Engineer: The target is a bacterial transposase IS110-like N-terminal domain-containing protein.

Target sequence: MEQFYLGADISKGYSDFILIDKHKQPVDGNFQLDDTVAGHVQLYEQLSRFFSEHPGAEIFAAVESTGGYENNWYSALLKFQGSLNVKTARLNPEGVYCNSKADLKRTITDKVSALSIAEYQISHPEKIIYQQEDSVIPE

Starting minibinder: QEFEFTIFDAKNDVYLIIRVKKDDNGKIIIEVTIIFKDKDGKPEEITFNVFPHKYFKKDKNIEKAIRKIAYMFIDLLRGYTDDFDGEGKIEFHQ

Analyst: Every structure and binding outcome here is computed, not measured.

Engineer: Briefly, what do the binder mutations Phe36→Leu and Tyr80→Asn do to binding?

Analyst: They greatly impair predicted binding. Binder Tyr80 hydrogen-bonds to target Asp35 and His40, and binder Phe36 rests on target Val37. Neither smaller replacement keeps a steady contact, and the binder shifts. The starting design remains the running best.

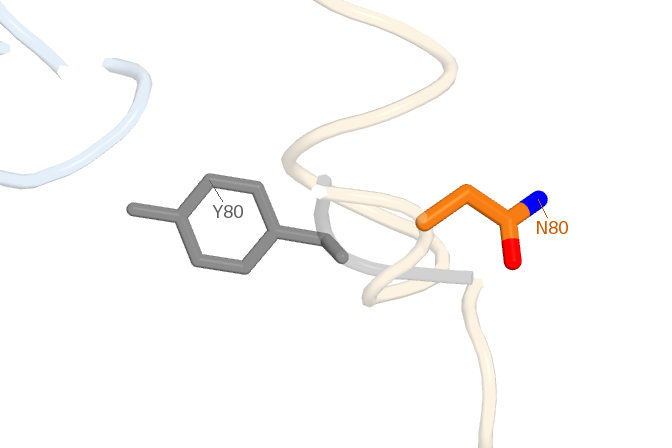
Tyr80→Asn, with the old binder overlaid on the new pose, old side chain gray and new orange; target residues, blue in close-ups, are absent here. Each close-up shows one of several predicted models, with close polar atoms joined by dashes; some don't hold up in repeat predictions, and the text doesn't count them.

Engineer: Does binding rise after Phe51→Leu and Tyr80→Glu?

Analyst: No, it is predicted to fall steeply. The original binder rings cover separate target patches, Phe51 around Ser48 and Tyr80 around His40. Without them, no reliable binding arrangement emerges.

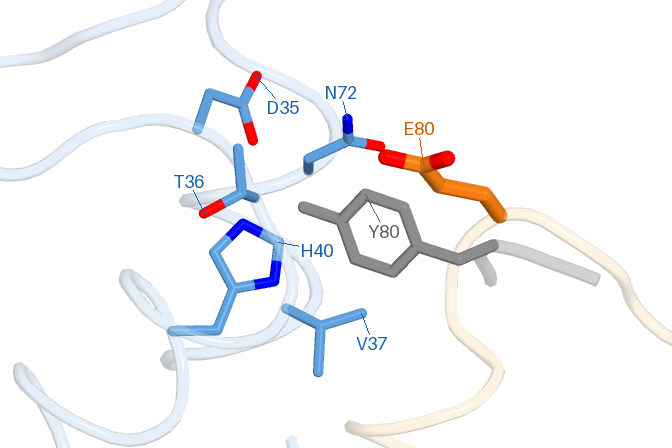
Tyr80→Glu with target Asp35, Val37, His40 and Asn72.

Engineer: If the running best acquires Phe48→His and Asn49→Asp, which way does binding move?

Analyst: Far downward, most likely. Binder Phe48 covers target Val41, and binder Asn49 makes a backbone hydrogen bond to target Glu45. The variant's placement is uncertain, but a polar ring on valine and an acid beside glutamate are plausible mismatches.

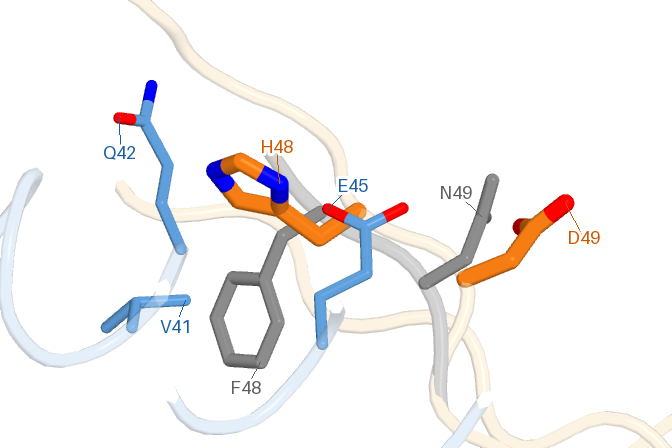
Phe48→His and Asn49→Asp with target Val41, Gln42 and Glu45.

Engineer: What is the expected outcome of Phe48→Arg and Phe51→His?

Analyst: Likely much weaker binding than the running best. No dependable pose forms. Arginine may put charge against hydrophobic target Val41, while histidine may cover target Glu45, Ser48 and Arg49 less well.

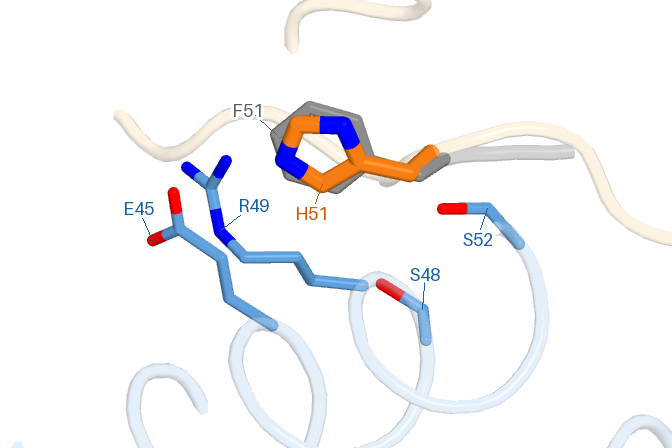
Phe51→His with target Glu45, Ser48, Arg49 and Ser52.

Engineer: Briefly, Tyr71→Ser with Tyr80→Leu?

Analyst: Predicted binding improves, and both mutations carry forward. Binder Leu80 gives up tyrosine's hydrogen bonds but still nestles against target Val37, His40 and Asn72, suggesting that nonpolar packing suffices there. Binder position 71 has no steady contact either way, and binder Asp75 loses its salt bridge to target Lys79, so the contacts don't fully explain the gain.

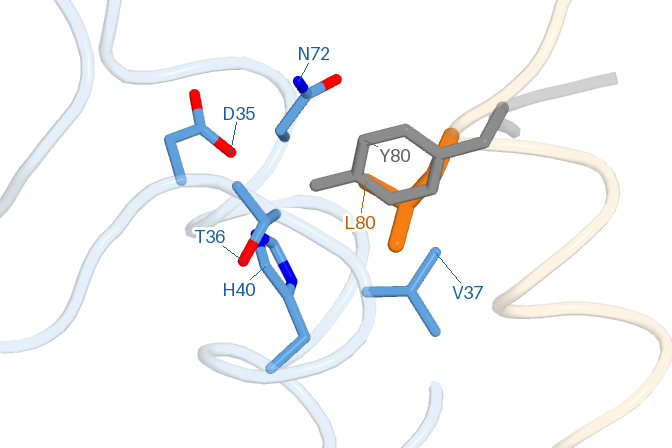
Tyr80→Leu with target Asp35, Val37, His40 and Asn72.

Engineer: Does binding rise after Val50→Ile and Leu76→Glu?

Analyst: No, predicted binding drops sharply. Binder position 50 keeps touching target Tyr44. Binder Leu76 lies among target His40, Ala76, Lys79 and Phe80, whereas glutamate retains only His40, with a hydrogen bond, and the pose shifts. That partly hydrophobic pocket probably resists a buried charge.

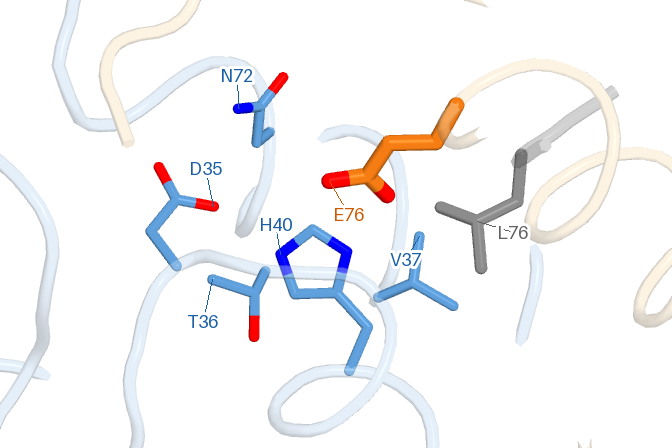
Leu76→Glu with target Val37, His40 and Asn72, the old binder overlaid on the new pose.

Engineer: Suppose the running best acquires Asn49→Lys and Lys54→Trp. Where does binding go?

Analyst: Steeply downward, the predictions say. Beforehand, binder Asn49 bonds to target Glu45 through its backbone, and binder Lys54 touches target Pro55. The variant cannot be placed confidently, leaving the cause unclear.

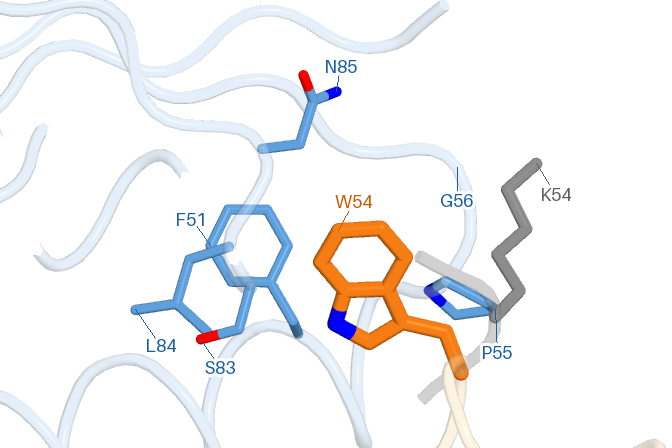
Lys54→Trp with target Phe51, Pro55 and Leu84, overlaid on the earlier pose.

Engineer: Report the expected outcome of Phe48→Val, His53→Phe, Leu77→Met and Gly79→Gln.

Analyst: Likely impaired relative to the running best. Binder Val48 and Met77 still reach target Val41 and Val37, respectively, while binder Gln79 only grazes the surface. Binder Phe53 trades a hydrogen bond to the target's Ser83 backbone for contact with target Leu84. Binder Phe51 and Leu76 also lose some packing, so the cost may be shared.

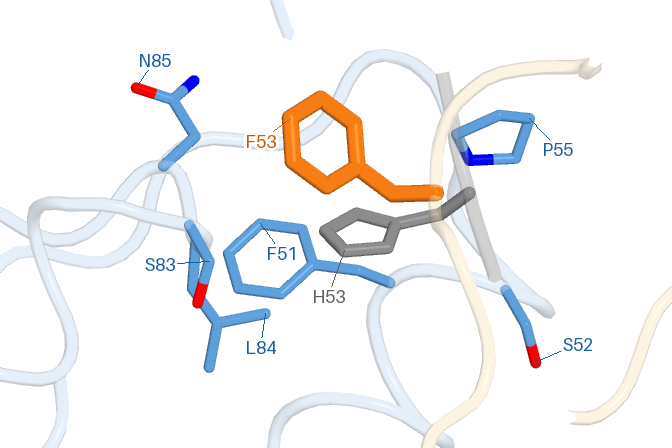
His53→Phe with target Phe51, Ser83 and Leu84.

Engineer: In short, what do Leu76→Gly and Leu80→Ile do?

Analyst: They severely impair modelled binding. Both binder leucines adjoin target His40, and the variant has no trustworthy pose. Glycine probably empties the pocket and loosens the binder helix, while isoleucine's branching near the backbone may fit poorly.

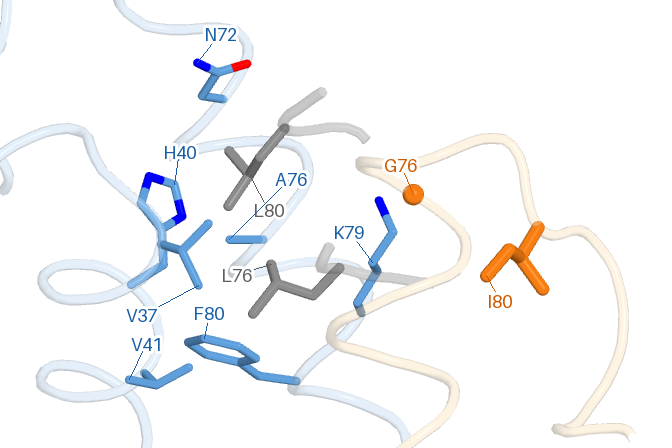
Leu76→Gly and Leu80→Ile with target Val37, His40 and Phe80, overlaid on the earlier pose.

Engineer: Does binding rise after Tyr55→Arg and Lys68→Ile?

Analyst: No, computed binding falls a long way. Binder Arg55 hydrogen-bonds to target Asn85, where tyrosine packs, and binder Ile68 reaches target Ile137 as well as Val136. Binder Leu76 loses target Lys79, but the contacts hardly explain so large a drop.

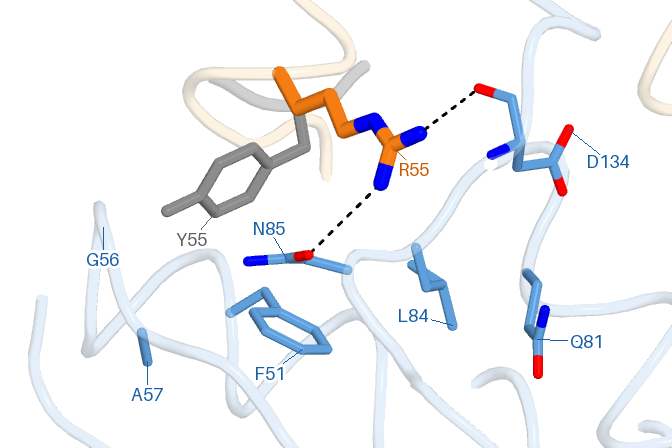
Tyr55→Arg with target Gln81, Leu84 and Asn85.

Engineer: With Lys27→Tyr, Phe56→Val, Lys57→Glu and Lys68→Glu, which way would binding move?

Analyst: Sharply downward, most likely. Binder position 68 loses target Val136, and none of the new residues makes steady contact. The pose shifts, and binder His53 and Tyr55 release target Ser83 and Asn85. The swing toward negative charge or an altered loop could be responsible.

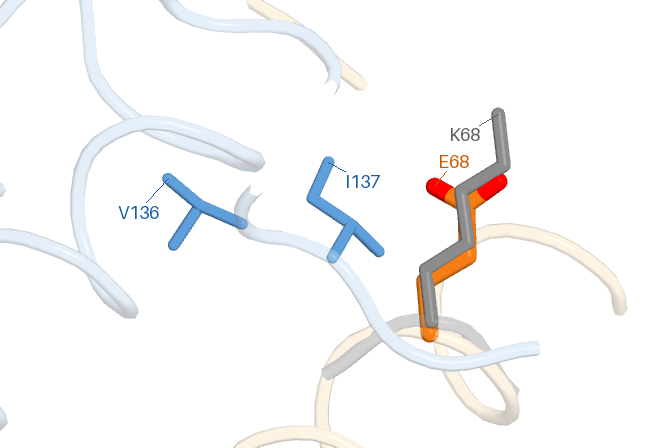
Lys68→Glu with target Val136 and Ile137.

Engineer: What is expected from Phe48→Tyr and Leu76→Phe?

Analyst: Likely far weaker binding than the running best. No convincing complex emerges. Tyrosine adds a hydroxyl near nonpolar target Val41, and phenylalanine may suit the space between target His40 and Phe80 less well than leucine.

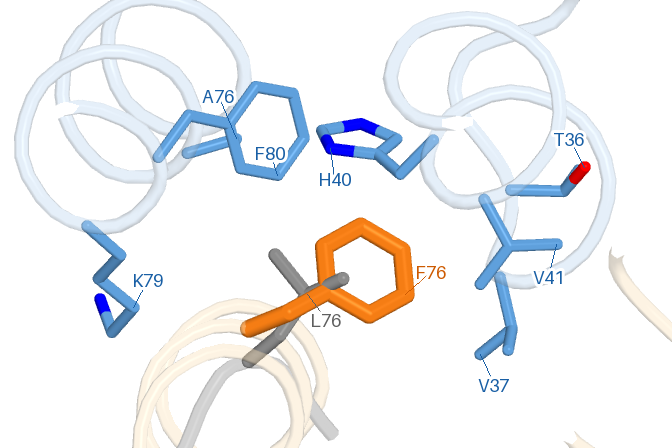
Leu76→Phe with target His40, Ala76, Lys79 and Phe80, overlaid on the earlier pose.

Engineer: Briefly, Phe36→Tyr with Leu80→Val?

Analyst: Predicted binding suffers badly. Binder Tyr36 only brushes target Val37, and binder Val80 loses leucine's hold on target Val37, His40 and Asn72. Binder Leu76 also slips from target Ala76 and Lys79. Valine may be too short, although this step does not isolate it.

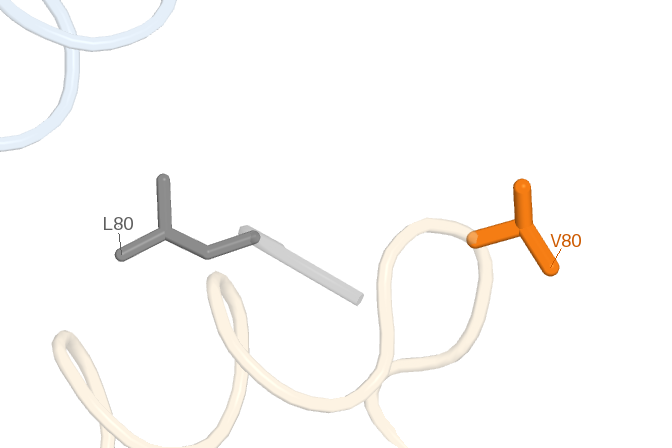
Leu80→Val, the old binder overlaid on the new pose, with no target residue drawn.

Engineer: Does binding rise after Phe51→Thr and Gly79→Gln?

Analyst: No, it is predicted to plunge. The variant's position is unresolved. Binder Gly79 merely skims target Asn72, whereas binder Phe51 spans target Glu45, Ser48 and Arg49, a surface that threonine is probably too small to cover.

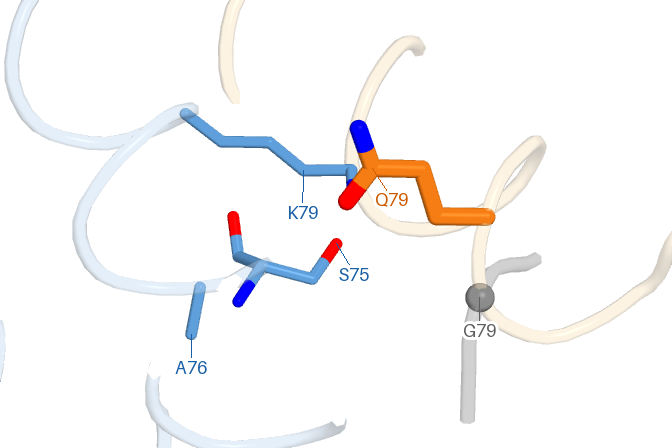
Gly79→Gln with target Ser75, Ala76 and Lys79, overlaid on the earlier pose.

Engineer: If the running best takes Lys57→Arg, Lys64→Arg, Lys68→Ile and Leu76→Phe, where does binding head?

Analyst: Far downward in the predictions. The arginines make little or no contact, and binder position 68 moves from target Val136 to Ile137. Binder Phe76 keeps leucine's partners, but binder Leu80 loses target His40, perhaps crowded by the ring.

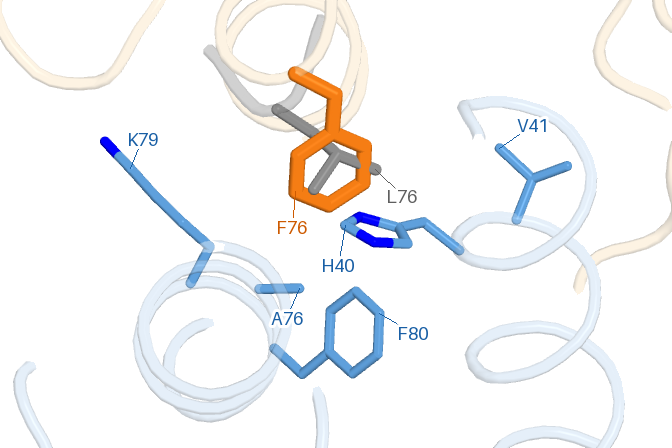
Leu76→Phe with target His40, Ala76, Lys79 and Phe80.

Engineer: Report the expected outcome of Ile30→Leu and Gly79→Asp.

Analyst: Likely improved, and both join the running best. Where glycine offers almost nothing, binder Asp79 hydrogen-bonds to target Ser75 and forms a salt bridge with target Lys79. That pairing is a plausible cause, though binder Leu30, with no steady target contact, could help through the fold.

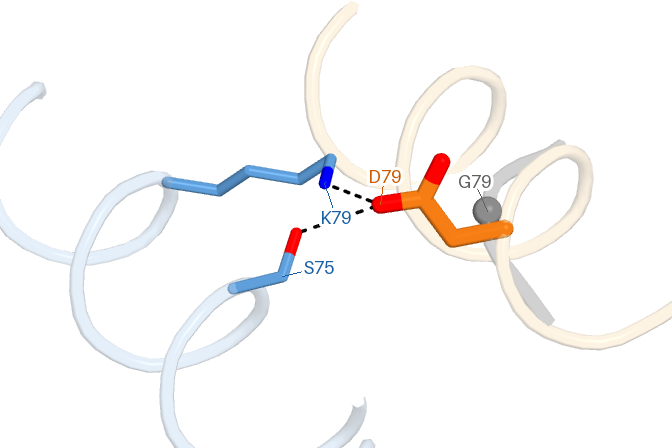
Gly79→Asp with target Ser75 and Lys79.

Engineer: In short, what do Phe51→Tyr and Asp79→His do?

Analyst: They impair predicted binding. Binder Tyr51 preserves the old contacts and adds a hydrogen bond to target Arg49. Binder His79 bonds to target Asn72 instead of Ser75 and lacks the salt bridge, a loss that may outweigh the additions.

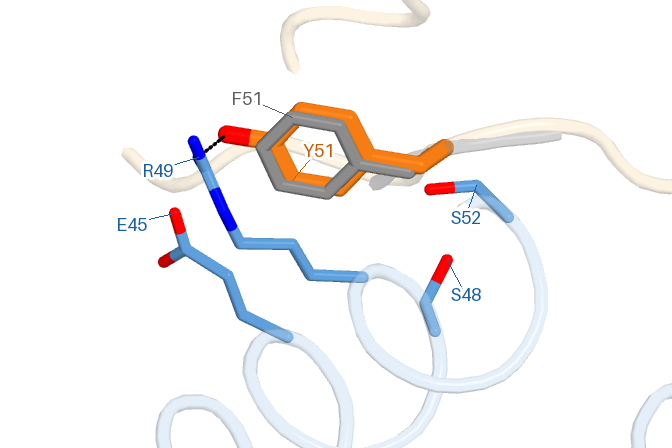
Phe51→Tyr with target Glu45, Ser48, Arg49 and Ser52.

Engineer: Does binding rise after Phe36→Tyr, Pro52→Phe, His53→Ala and Ile69→His?

Analyst: Yes, predicted binding rises, and all four are kept. Binder His69 packs against and hydrogen-bonds to target Tyr44, which isoleucine scarcely reaches. Binder Ala53 exchanges target Phe51 and Ser83 for Pro55. Binder Tyr36 stays on target Val37, and binder Phe52, like proline, only grazes target Ser52. The new hydrogen bond may help, but no mutation can take sole credit.

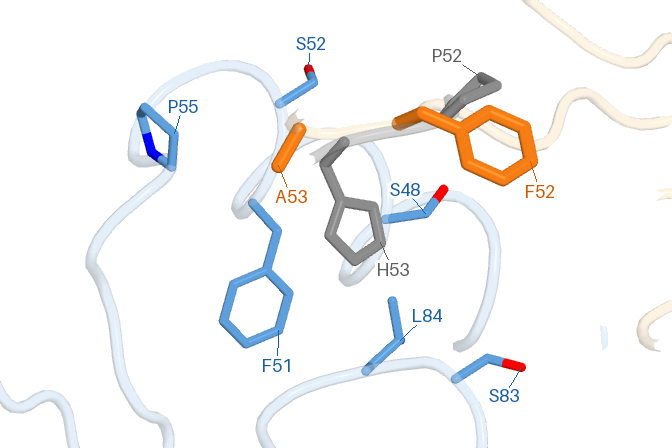
His53→Ala and Pro52→Phe with target Phe51, Ser52, Pro55 and Ser83.

Engineer: Which design is best overall?

Analyst: The one carrying Ile30→Leu, Phe36→Tyr, Pro52→Phe, His53→Ala, Ile69→His, Tyr71→Ser, Gly79→Asp and Tyr80→Leu. It is predicted to bind far better than the start, with a confidently modelled interface.

Final sequence: QEFEFTIFDAKNDVYLIIRVKKDDNGKIILEVTIIYKDKDGKPEEITFNVFFAKYFKKDKNIEKAIRKHASMFIDLLRDLTDDFDGEGKIEFHQ

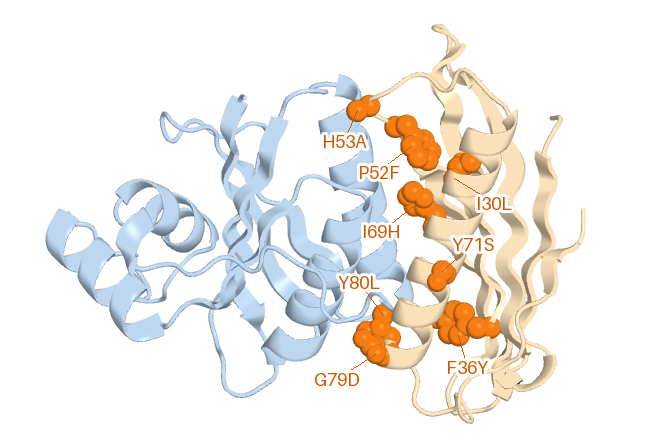
The final complex, target pale blue and binder pale orange, with side chains that differ from the start as orange spheres.

Engineer: What does this target want from a binder?

Analyst: The predictions favor hydrophobic cover for target Val37, Val41 and Tyr44, supplied by binder Tyr36, Ile46, Phe48 and Val50 on the strands and Met72, Phe73 and Leu77 on the helix. They also favor leucines at binder positions 76 and 80 beside target His40, and phenylalanine at binder position 51. Around that core, they favor matched polar partners: binder Asp79 for target Ser75 and Lys79, binder His69 for target Tyr44, and backbone hydrogen bonds from binder positions 49 and 51 to target Glu45 and Ser48.

On the binder, they disfavor polar or smaller residues at 48, smaller ones at 51, glycine, glutamate or phenylalanine at 76, and asparagine, glutamate, valine or isoleucine at 80. Every step combines mutations, so these individual preferences remain inferences.